Researcher: A binder has to repay the cost of stripping water from a protein surface by matching its shape and charge. Here that surface belongs to a transposase putative helix-turn-helix domain-containing protein from Gammaproteobacteria.

The target sequence is: MEITLSHKIGLEPSYKHEIYFIQACGIARFSWNWALEEWKRQSSNGLKPTAFALKKQFNAIKPVDFPWMYDVTKYASQQPFLHIQTAFNRFFQGLGGYPQFKKKNHNDSFYVGNNQIKLDGKHIKLPKLGWVRMRETLGFSGKVISATIYRQANKWFVSINVKLDQLPKSCDSQAGVGVD

The starting design, a 75-residue minibinder, is: GMTEEQQKFLNEILEAAGLSEEIFKEKRKQLLELIEKNGFEESLVEAYRILMDAAPKDEEIETELFELFDDYSER

Folding the sequences together gives this model.
């Protein structure tokens, strides 16, 4: 039985770390807004867009038009396309509202998949940045799946998603418990 | 025909879509016909649409489908 939980940990970033985080959040927001705008444009012209098709379009122009996106984790621009797919799927099912453009400093966050994360004690390593100090160690034993870095009340946090093989001792996450 | 790598990918996306046995057989046939008509690589965008539309609306399934196609496309 597999259970997925998240652990919210405060970060202690340097100035260099904060610049990276701000840039990655901006890339995530830009990518989402680009995808949403293109989805709307194609739909208004009678086409049926998908996240996969849109990401292929984006990647074709990304090296030339958005070369600065390569300065951070690839997931910053990649994950928004998955999110736009699920957002539209939920909208068409009547389970969510129409996807909305994102504004700077509103829910700033970005995602990193497990293949680009390393943990060592109170430190998390991110691609093209290095080690960032966390205020505490990961409180769960299990397989790290991903991390989301976000800003809240002018402080930075990481939410680390862990797949567990037994019940946690403590949890301050709002994430649901998944079985299988 | 398809290469061994292409056949493996086709099997992976069909299995990841979480389809019932009836729908699995139907969509496999549909994808094979699409590939025969248009070519494997040229069929990927429409194959994604077919499977994403047929799959249960479950975030885990949707994530796996997207990531399989995206990873293949990035090779």
């Amino acid at each position: 039985m597999e259970i997925t939980l998240s652990h919210k940990i405060g970060l202690e970033p340097s100035y260099k770390h904060e610049i990276y985080f701000i840039q990655a959040c901006g890339i995530a927001r830009f990518s989402w807004n680009w995808a949403l705008e293109e989805w709307k444009r194609q739909s208004s012209n009678g086409l049926k867009p998908t996240a996969f098709a849109l990401k292929k379009q984006f990647n074709a122009i990304k090296p030339v038009d958005f070369p600065w996106m390569y300065d951070v984790t690839k997931y910053a621009s990649q994950q928004p396309f998955l999110h736009i797919q699920t957002a539209f799927n939920r909208f068409f099912q009547g389970l969510g509202g129409y996807p909305q453009f994102k504004k700077k400093n509103h829910n700033d966050s970005f995602y990193v998949g497990n293949n680009q994360i390393k943990l060592d004690g109170k430190h998390i390593k991110l691609p093209k940045l290095g080690w960032v100090r966390m205020r505490e160690t990961l409180g769960f034993s299990g397989k790290v799946i991903s991390a989301t870095i976000y800003r809240q009340a002018n402080k930075w946090f990481v939410s680390i998603n862990v797949k567990l093989d037994q019940l946690p001792k403590s949890c301050d996450s709002q994430a649901g418990v998944g079985v299988d | 025909g398809m290469t061994e790598e292409q056949q493996k990918f086709l099997n992976e996306i069909l299995e990841a879509a979480g389809l019932s046995e009836e729908i699995f057989k139907e969509k496999r046939k549909q994808l094979l016909e699409l590939i025969e008509k248009n070519g494997f690589e040229e069929s990927l965008v429409e194959a994604y649409r077919i499977l994403m539309d047929a799959a249960p609306k479950d975030e885990e399934i949707e994530t796996e489908l997207f990531e399989l196609f995206d990873d293949y496309s990035e090779r």

What kind of evidence do we have?

Modeller: All structures and outcomes here are computed, with no experimental test. Each design is compared with its parent, the best design up to that point.

Researcher: What does E62Q do, in the binder's fourth helix?

Modeller: It ranks worse. Glu62 lies against target Thr86 and Asn89 and hydrogen-bonds to the latter, while the neutral Gln62 only grazes Asn89. Binder Tyr48 also loses its hydrogen bond to target Gln85. These losses may outweigh a new contact between binder Phe66 and target Phe52.

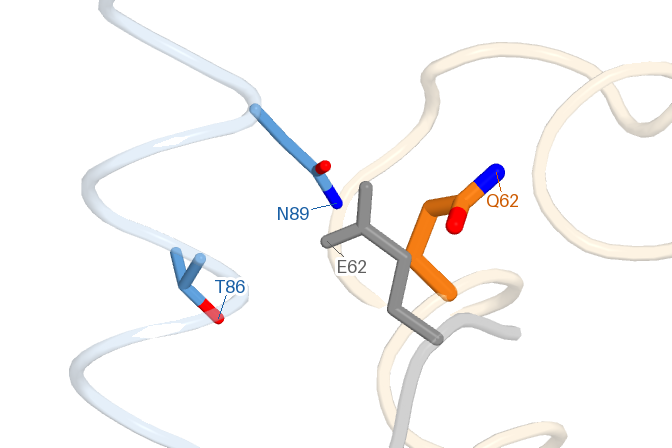
E62Q is shown with the old side chain gray, the new one orange, and target Thr86 and Asn89 blue. Throughout, dashed lines are the polar contacts of just the one model drawn; the discussion ignores those that don't recur across predictions.

Researcher: And Q30E together with K57D?

Modeller: The calculation strongly disfavors the pair. Gln30, in helix 2, has no stable target contact, while Lys57, in a loop, rests against target Gln93. The variant cannot be placed reliably, and neither change can be blamed alone.

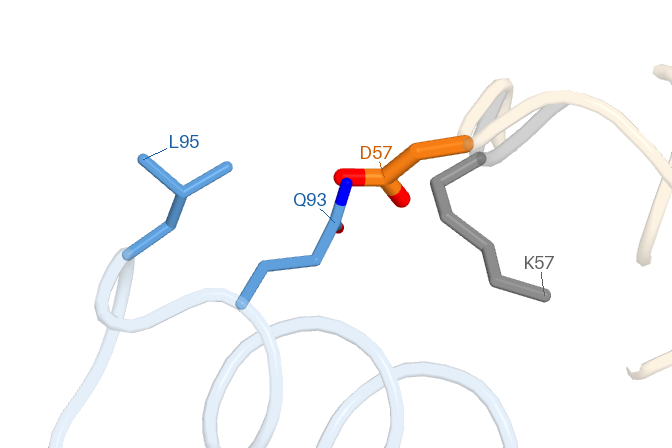
K57D is overlaid on the parent's pose beside target Gln93 and Leu95.

Researcher: What about K29E in helix 2?

Modeller: The ranking is essentially unchanged. Neither side chain keeps contact with the target, which may be why reversing the charge matters little. The starting design remains the parent.

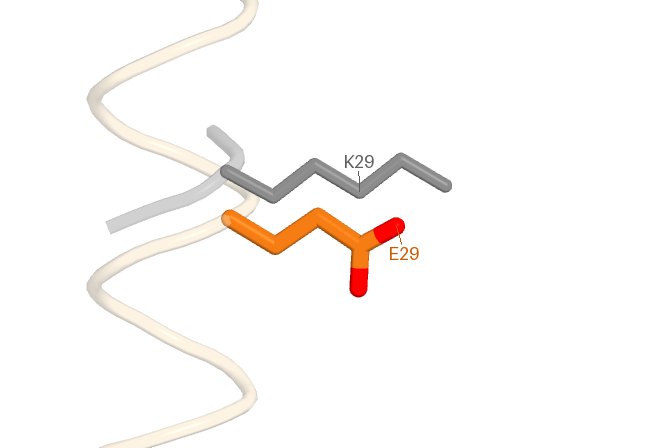
K29E is shown with no target residue near enough to draw.

Researcher: How does F66W fare in helix 4?

Modeller: Computed binding goes down sharply. Phe66 sits against a hydrophobic patch of target Ala51, Phe81 and Leu82. Tryptophan may be too bulky there, though the variant gives no dependable structure to confirm this.

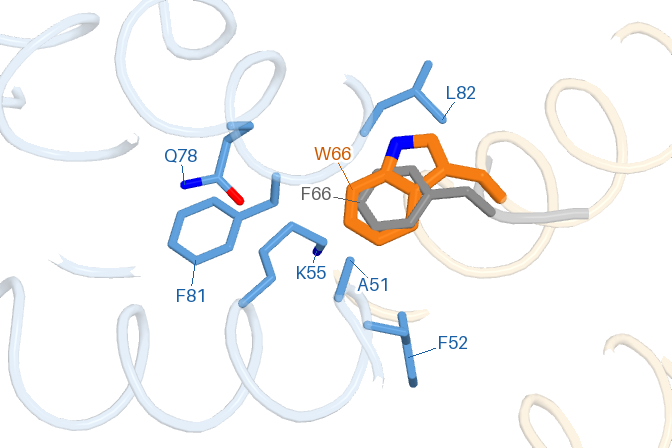
F66W appears among target Ala51, Phe52, Lys55, Gln78, Phe81 and Leu82.

Researcher: What follows from R49Q in helix 3?

Modeller: The modelled interface improves, and this becomes the parent. Arg49 contacts target Lys48 and Thr50, hydrogen-bonding to the Lys48 backbone, whereas Gln49 merely brushes Thr50. The binder shifts, giving up some Val45 and Tyr48 contacts. In exchange, its Val45 meets target Ala53, Asp58 forms a salt bridge with target Lys163, and Glu59 hydrogen-bonds to target Tyr111. The benefit probably comes from this repositioning.

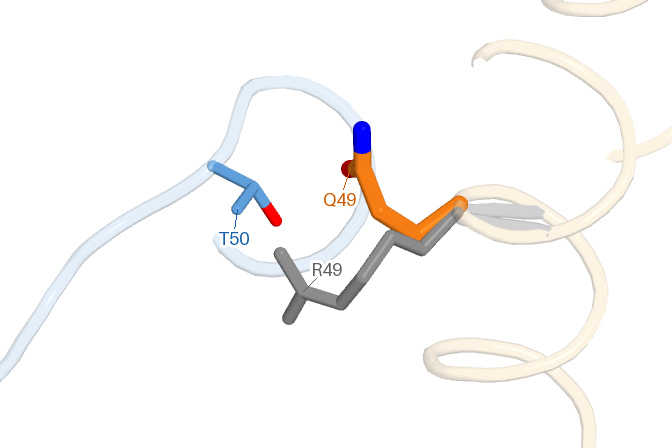
R49Q is shown near target Thr50, with the old binder overlaid on the new pose.

Researcher: And S73Y, near the end of helix 4?

Modeller: It ranks far worse. Tyr73 keeps serine's contact with target Phe52 and reaches Lys56, but binder Val45 and Phe66 lose target Ala53 and Ala51, respectively. The large ring may disturb packing elsewhere.

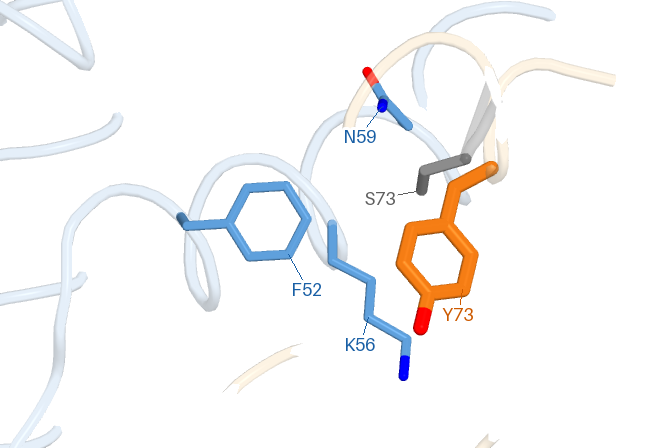
S73Y is drawn with target Phe52, Lys56 and Asn59.

Researcher: What happens with D58L plus F69L?

Modeller: This design is heavily disfavored. Leucine at loop position 58 cannot make aspartate's salt bridge to target Lys163, and position 69 in helix 4 loses the ring that meets target Phe52. No reliable pose emerges, and the effects cannot be separated here.

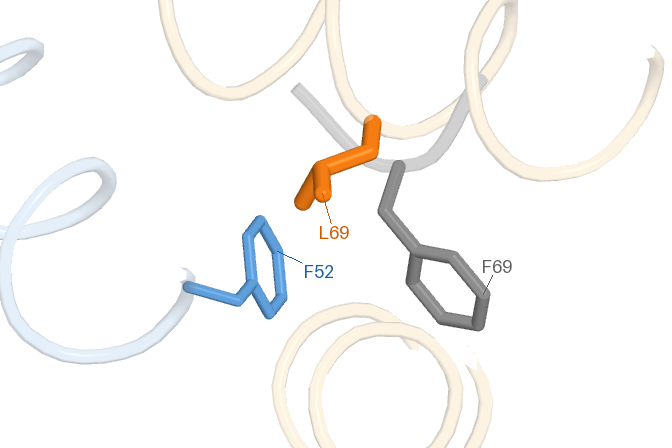
F69L is superimposed on the parent's pose next to target Phe52.

Researcher: What does S73D do?

Modeller: Computed binding goes up, and the change joins R49Q in the parent. Asp73 still touches target Phe52, and adds a salt bridge to Lys56 and a hydrogen bond to Asn59. A short acid appears to suit this basic rim. Elsewhere, binder Thr63 gains target Leu82 and binder Glu67 bonds to target Gln79, while the Asp58 salt bridge and Glu59 hydrogen bonds are lost.

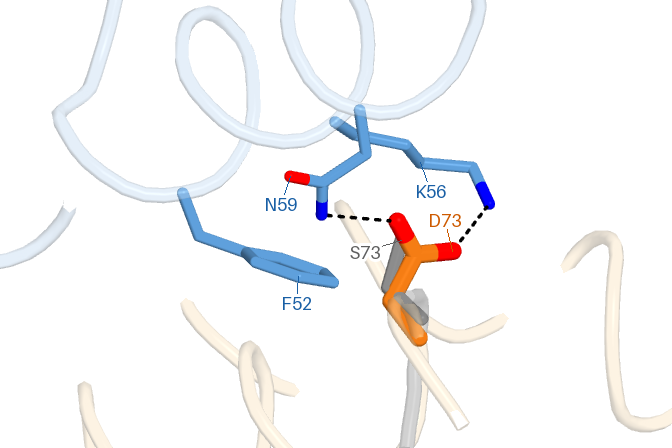
S73D is drawn with target Phe52, Lys56 and Asn59.

Researcher: And D70E, a helical turn away?

Modeller: The modelled interface deteriorates. Both acids form a salt bridge with target Lys55 and a hydrogen bond to Asn59, but Glu70 lacks aspartate's bond to Gln78. Binder Asp71 and Glu74 also lose hydrogen bonds to target Gln78 and Tyr70. The extra methylene seems to upset a closely spaced polar network.

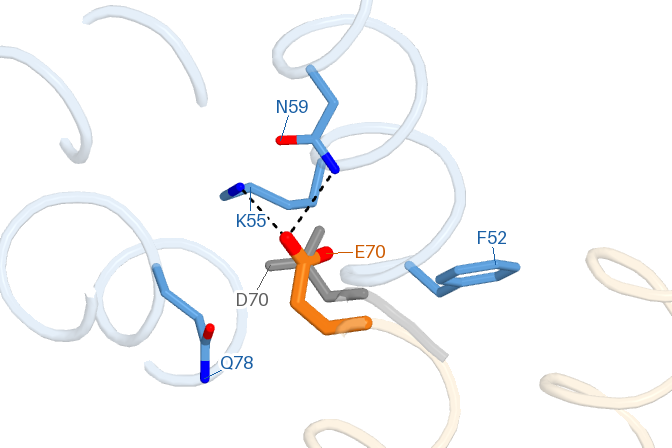
D70E appears with target Phe52, Lys55, Asn59 and Gln78.

Researcher: How does K29E behave in this parent?

Modeller: It ranks about level and is not kept. Position 29 again has no lasting contact with the target, whichever charge it carries.

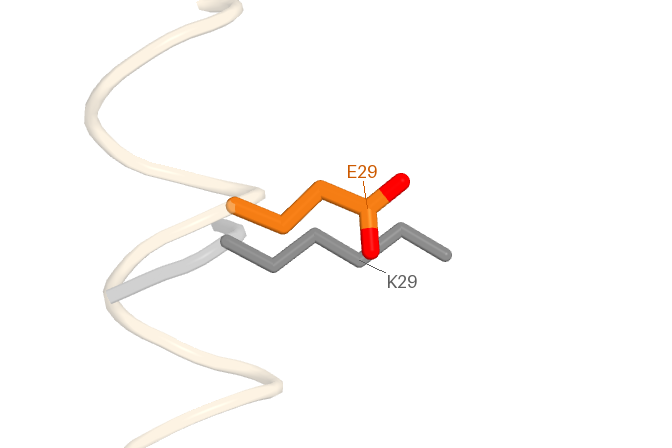
K29E is shown without target residues, as none lies close enough.

Researcher: What about E67D with F69N, both in helix 4?

Modeller: Computed binding falls steeply. In the parent, Glu67 lies against target Tyr75 and hydrogen-bonds to Gln79, while Phe69 covers target Phe52. Either the shorter acid or the polar replacement for a ring could be responsible, since the variant's placement is uncertain.

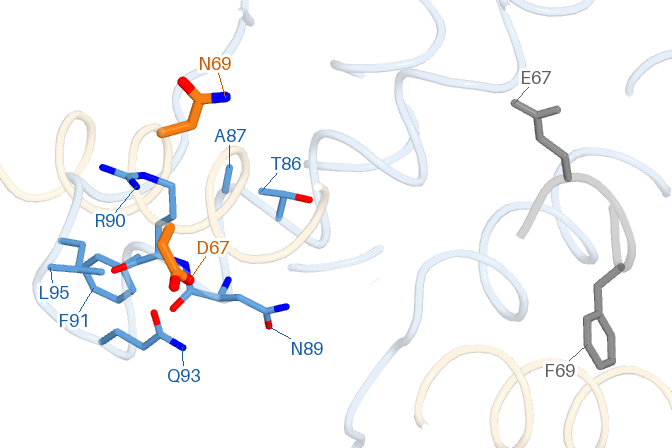
E67D and F69N are overlaid on the parent's pose, with target residues including Thr86, Asn89 and Gln93.

Researcher: And E12Q combined with Q49R?

Modeller: The calculation favors this design, and both changes carry forward. The restored Arg49 regains its hydrogen bond to the backbone of target Lys48, although binder Glu67 loses its bond to target Gln79. Position 12, in helix 1, has no persistent contact before or after. Neither change can take the credit alone, especially as glutamine outranks arginine at 49 in the starting background.

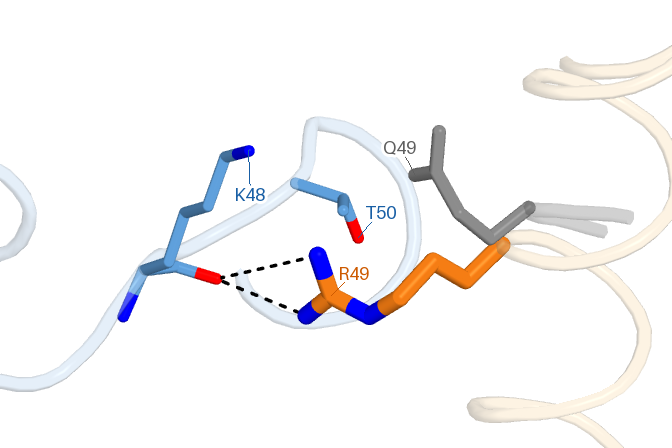
Q49R is shown beside target Lys48 and Thr50.

Researcher: How does E67F fare?

Modeller: It ranks much worse. Phe67 lies against target Lys74, Tyr75 and Gln78, but cannot make glutamate's hydrogen bond to Tyr75. Binder Asp58 and Glu59 gain contacts, while Leu44, Val45 and Tyr48 lose target Phe52, Ala53 and Thr50, respectively. The new packing may come at the expense of helix 3.

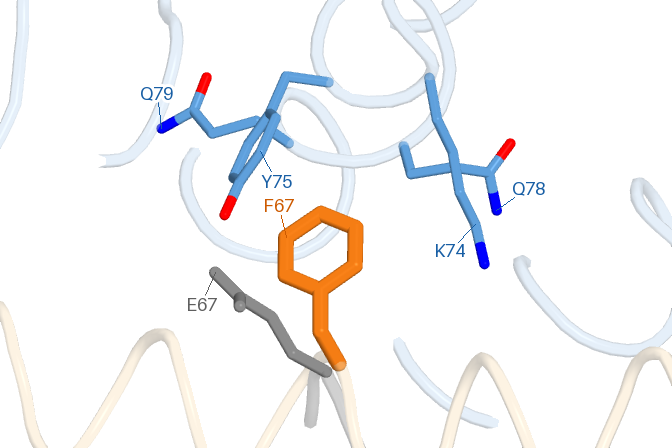
E67F appears with target Lys74, Tyr75, Gln78 and Gln79.

Researcher: What do D70N and E74Q do together?

Modeller: The modelled interface deteriorates badly. The amides still make hydrogen bonds, but the salt bridges from Asp70 to target Lys55 and from Glu74 to target Lys55 and Lys62 disappear. Size hardly changes, so charge probably matters at one or both positions.

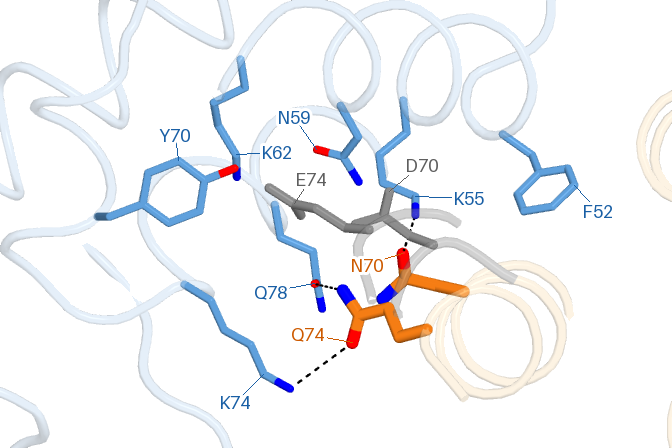
D70N and E74Q are drawn with target residues including Lys55, Asn59, Lys62 and Gln78.

Researcher: And E62Y with E74K?

Modeller: The pair is strongly disfavored by the calculation. Glu62 only skims target Leu82 in this parent, whereas Glu74 pairs with target Lys55 and Lys62. A lysine there could be repelled, but no trustworthy pose is available, and the tyrosine may contribute.

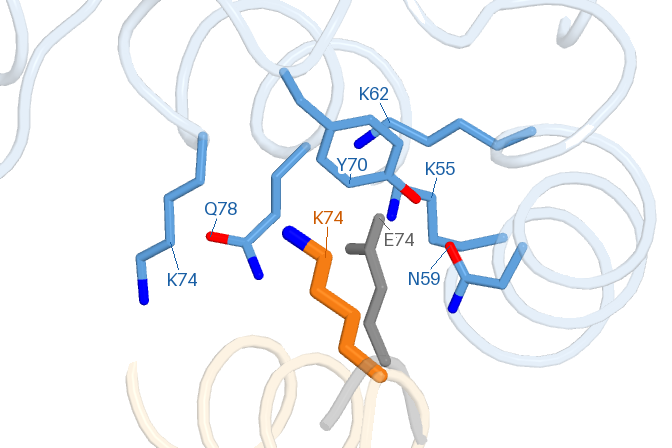
E74K is overlaid on the parent's pose near target residues including Lys55, Lys62 and Tyr70.

Researcher: What is the effect of D70W?

Modeller: Computed binding drops a long way. Tryptophan removes the carboxylate that links target Lys55, Asn59 and Gln78, and probably crowds that space. The prediction does not settle on a credible complex.

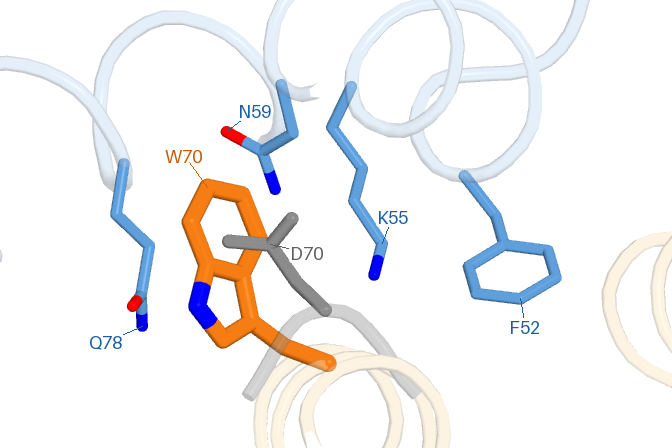
D70W appears with target Phe52, Lys55, Asn59 and Gln78.

Researcher: What about F69K?

Modeller: That ranks far below the parent. It replaces the ring against target Phe52 with a positive charge, plausibly a poor match for a hydrophobic spot flanked by lysines. Its own contacts cannot be assigned reliably.

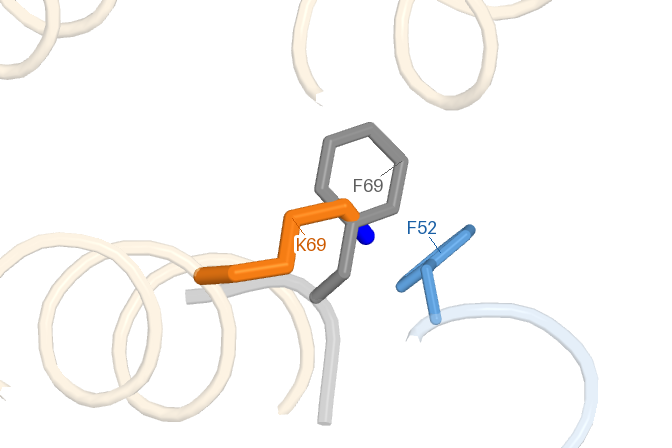
F69K is shown beside target Phe52.

Researcher: And F69L by itself?

Modeller: Computed binding holds about steady, so the parent stays. Leu69 preserves the contact with target Phe52, and binder Tyr48 gains a hydrogen bond to target Gln85. A nonaromatic hydrophobe apparently suffices. This points to D58L, or the combination, in the earlier double change, although that design has a different parent.

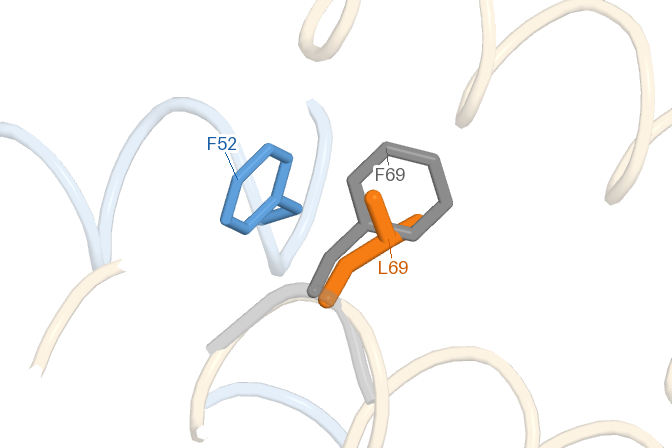
F69L is shown beside target Phe52.

Researcher: Which design is best overall?

Modeller: The one from the E12Q and Q49R step. With Arg49 restored, it differs from the start only by E12Q and S73D, yet it ranks far better, and its interface is confidently predicted.

Its sequence is: GMTEEQQKFLNQILEAAGLSEEIFKEKRKQLLELIEKNGFEESLVEAYRILMDAAPKDEEIETELFELFDDYDER

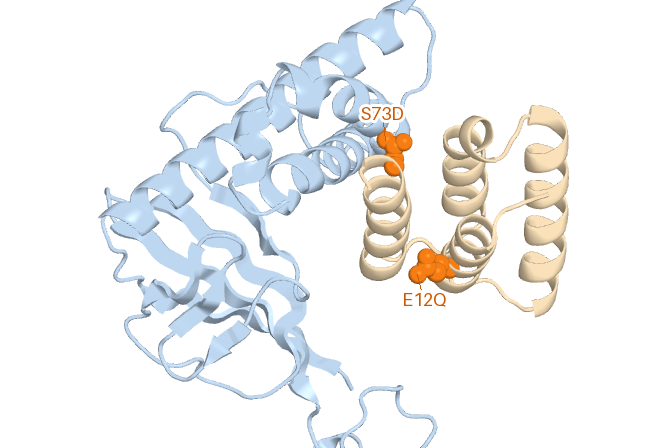
The final complex shows the target in pale blue and the binder in pale orange, with E12Q and S73D as orange spheres.

Researcher: What does this target want from a binder?

Modeller: The predictions favor a hydrophobic core bordered by acids. Binder Leu44, Val45, Tyr48, Phe66 and Phe69 gather around target Phe52, with Phe66 also reaching target Phe81 and Leu82. Position 66 prefers phenylalanine to tryptophan, and 69 accepts phenylalanine or leucine.

Along helix 4, binder Asp70, Asp71, Asp73 and Glu74 meet the target's Lys55, Lys56, Lys62 and Lys74, while binder Glu67 hydrogen-bonds to target Tyr75. Aspartate is the favored choice among those tried at 70 and 73. The predictions argue against neutralizing 70 and 74 together, lengthening the acid at 70, putting lysine at 69, or placing large aromatic rings at 67, 70 or 73, even where a ring adds local packing.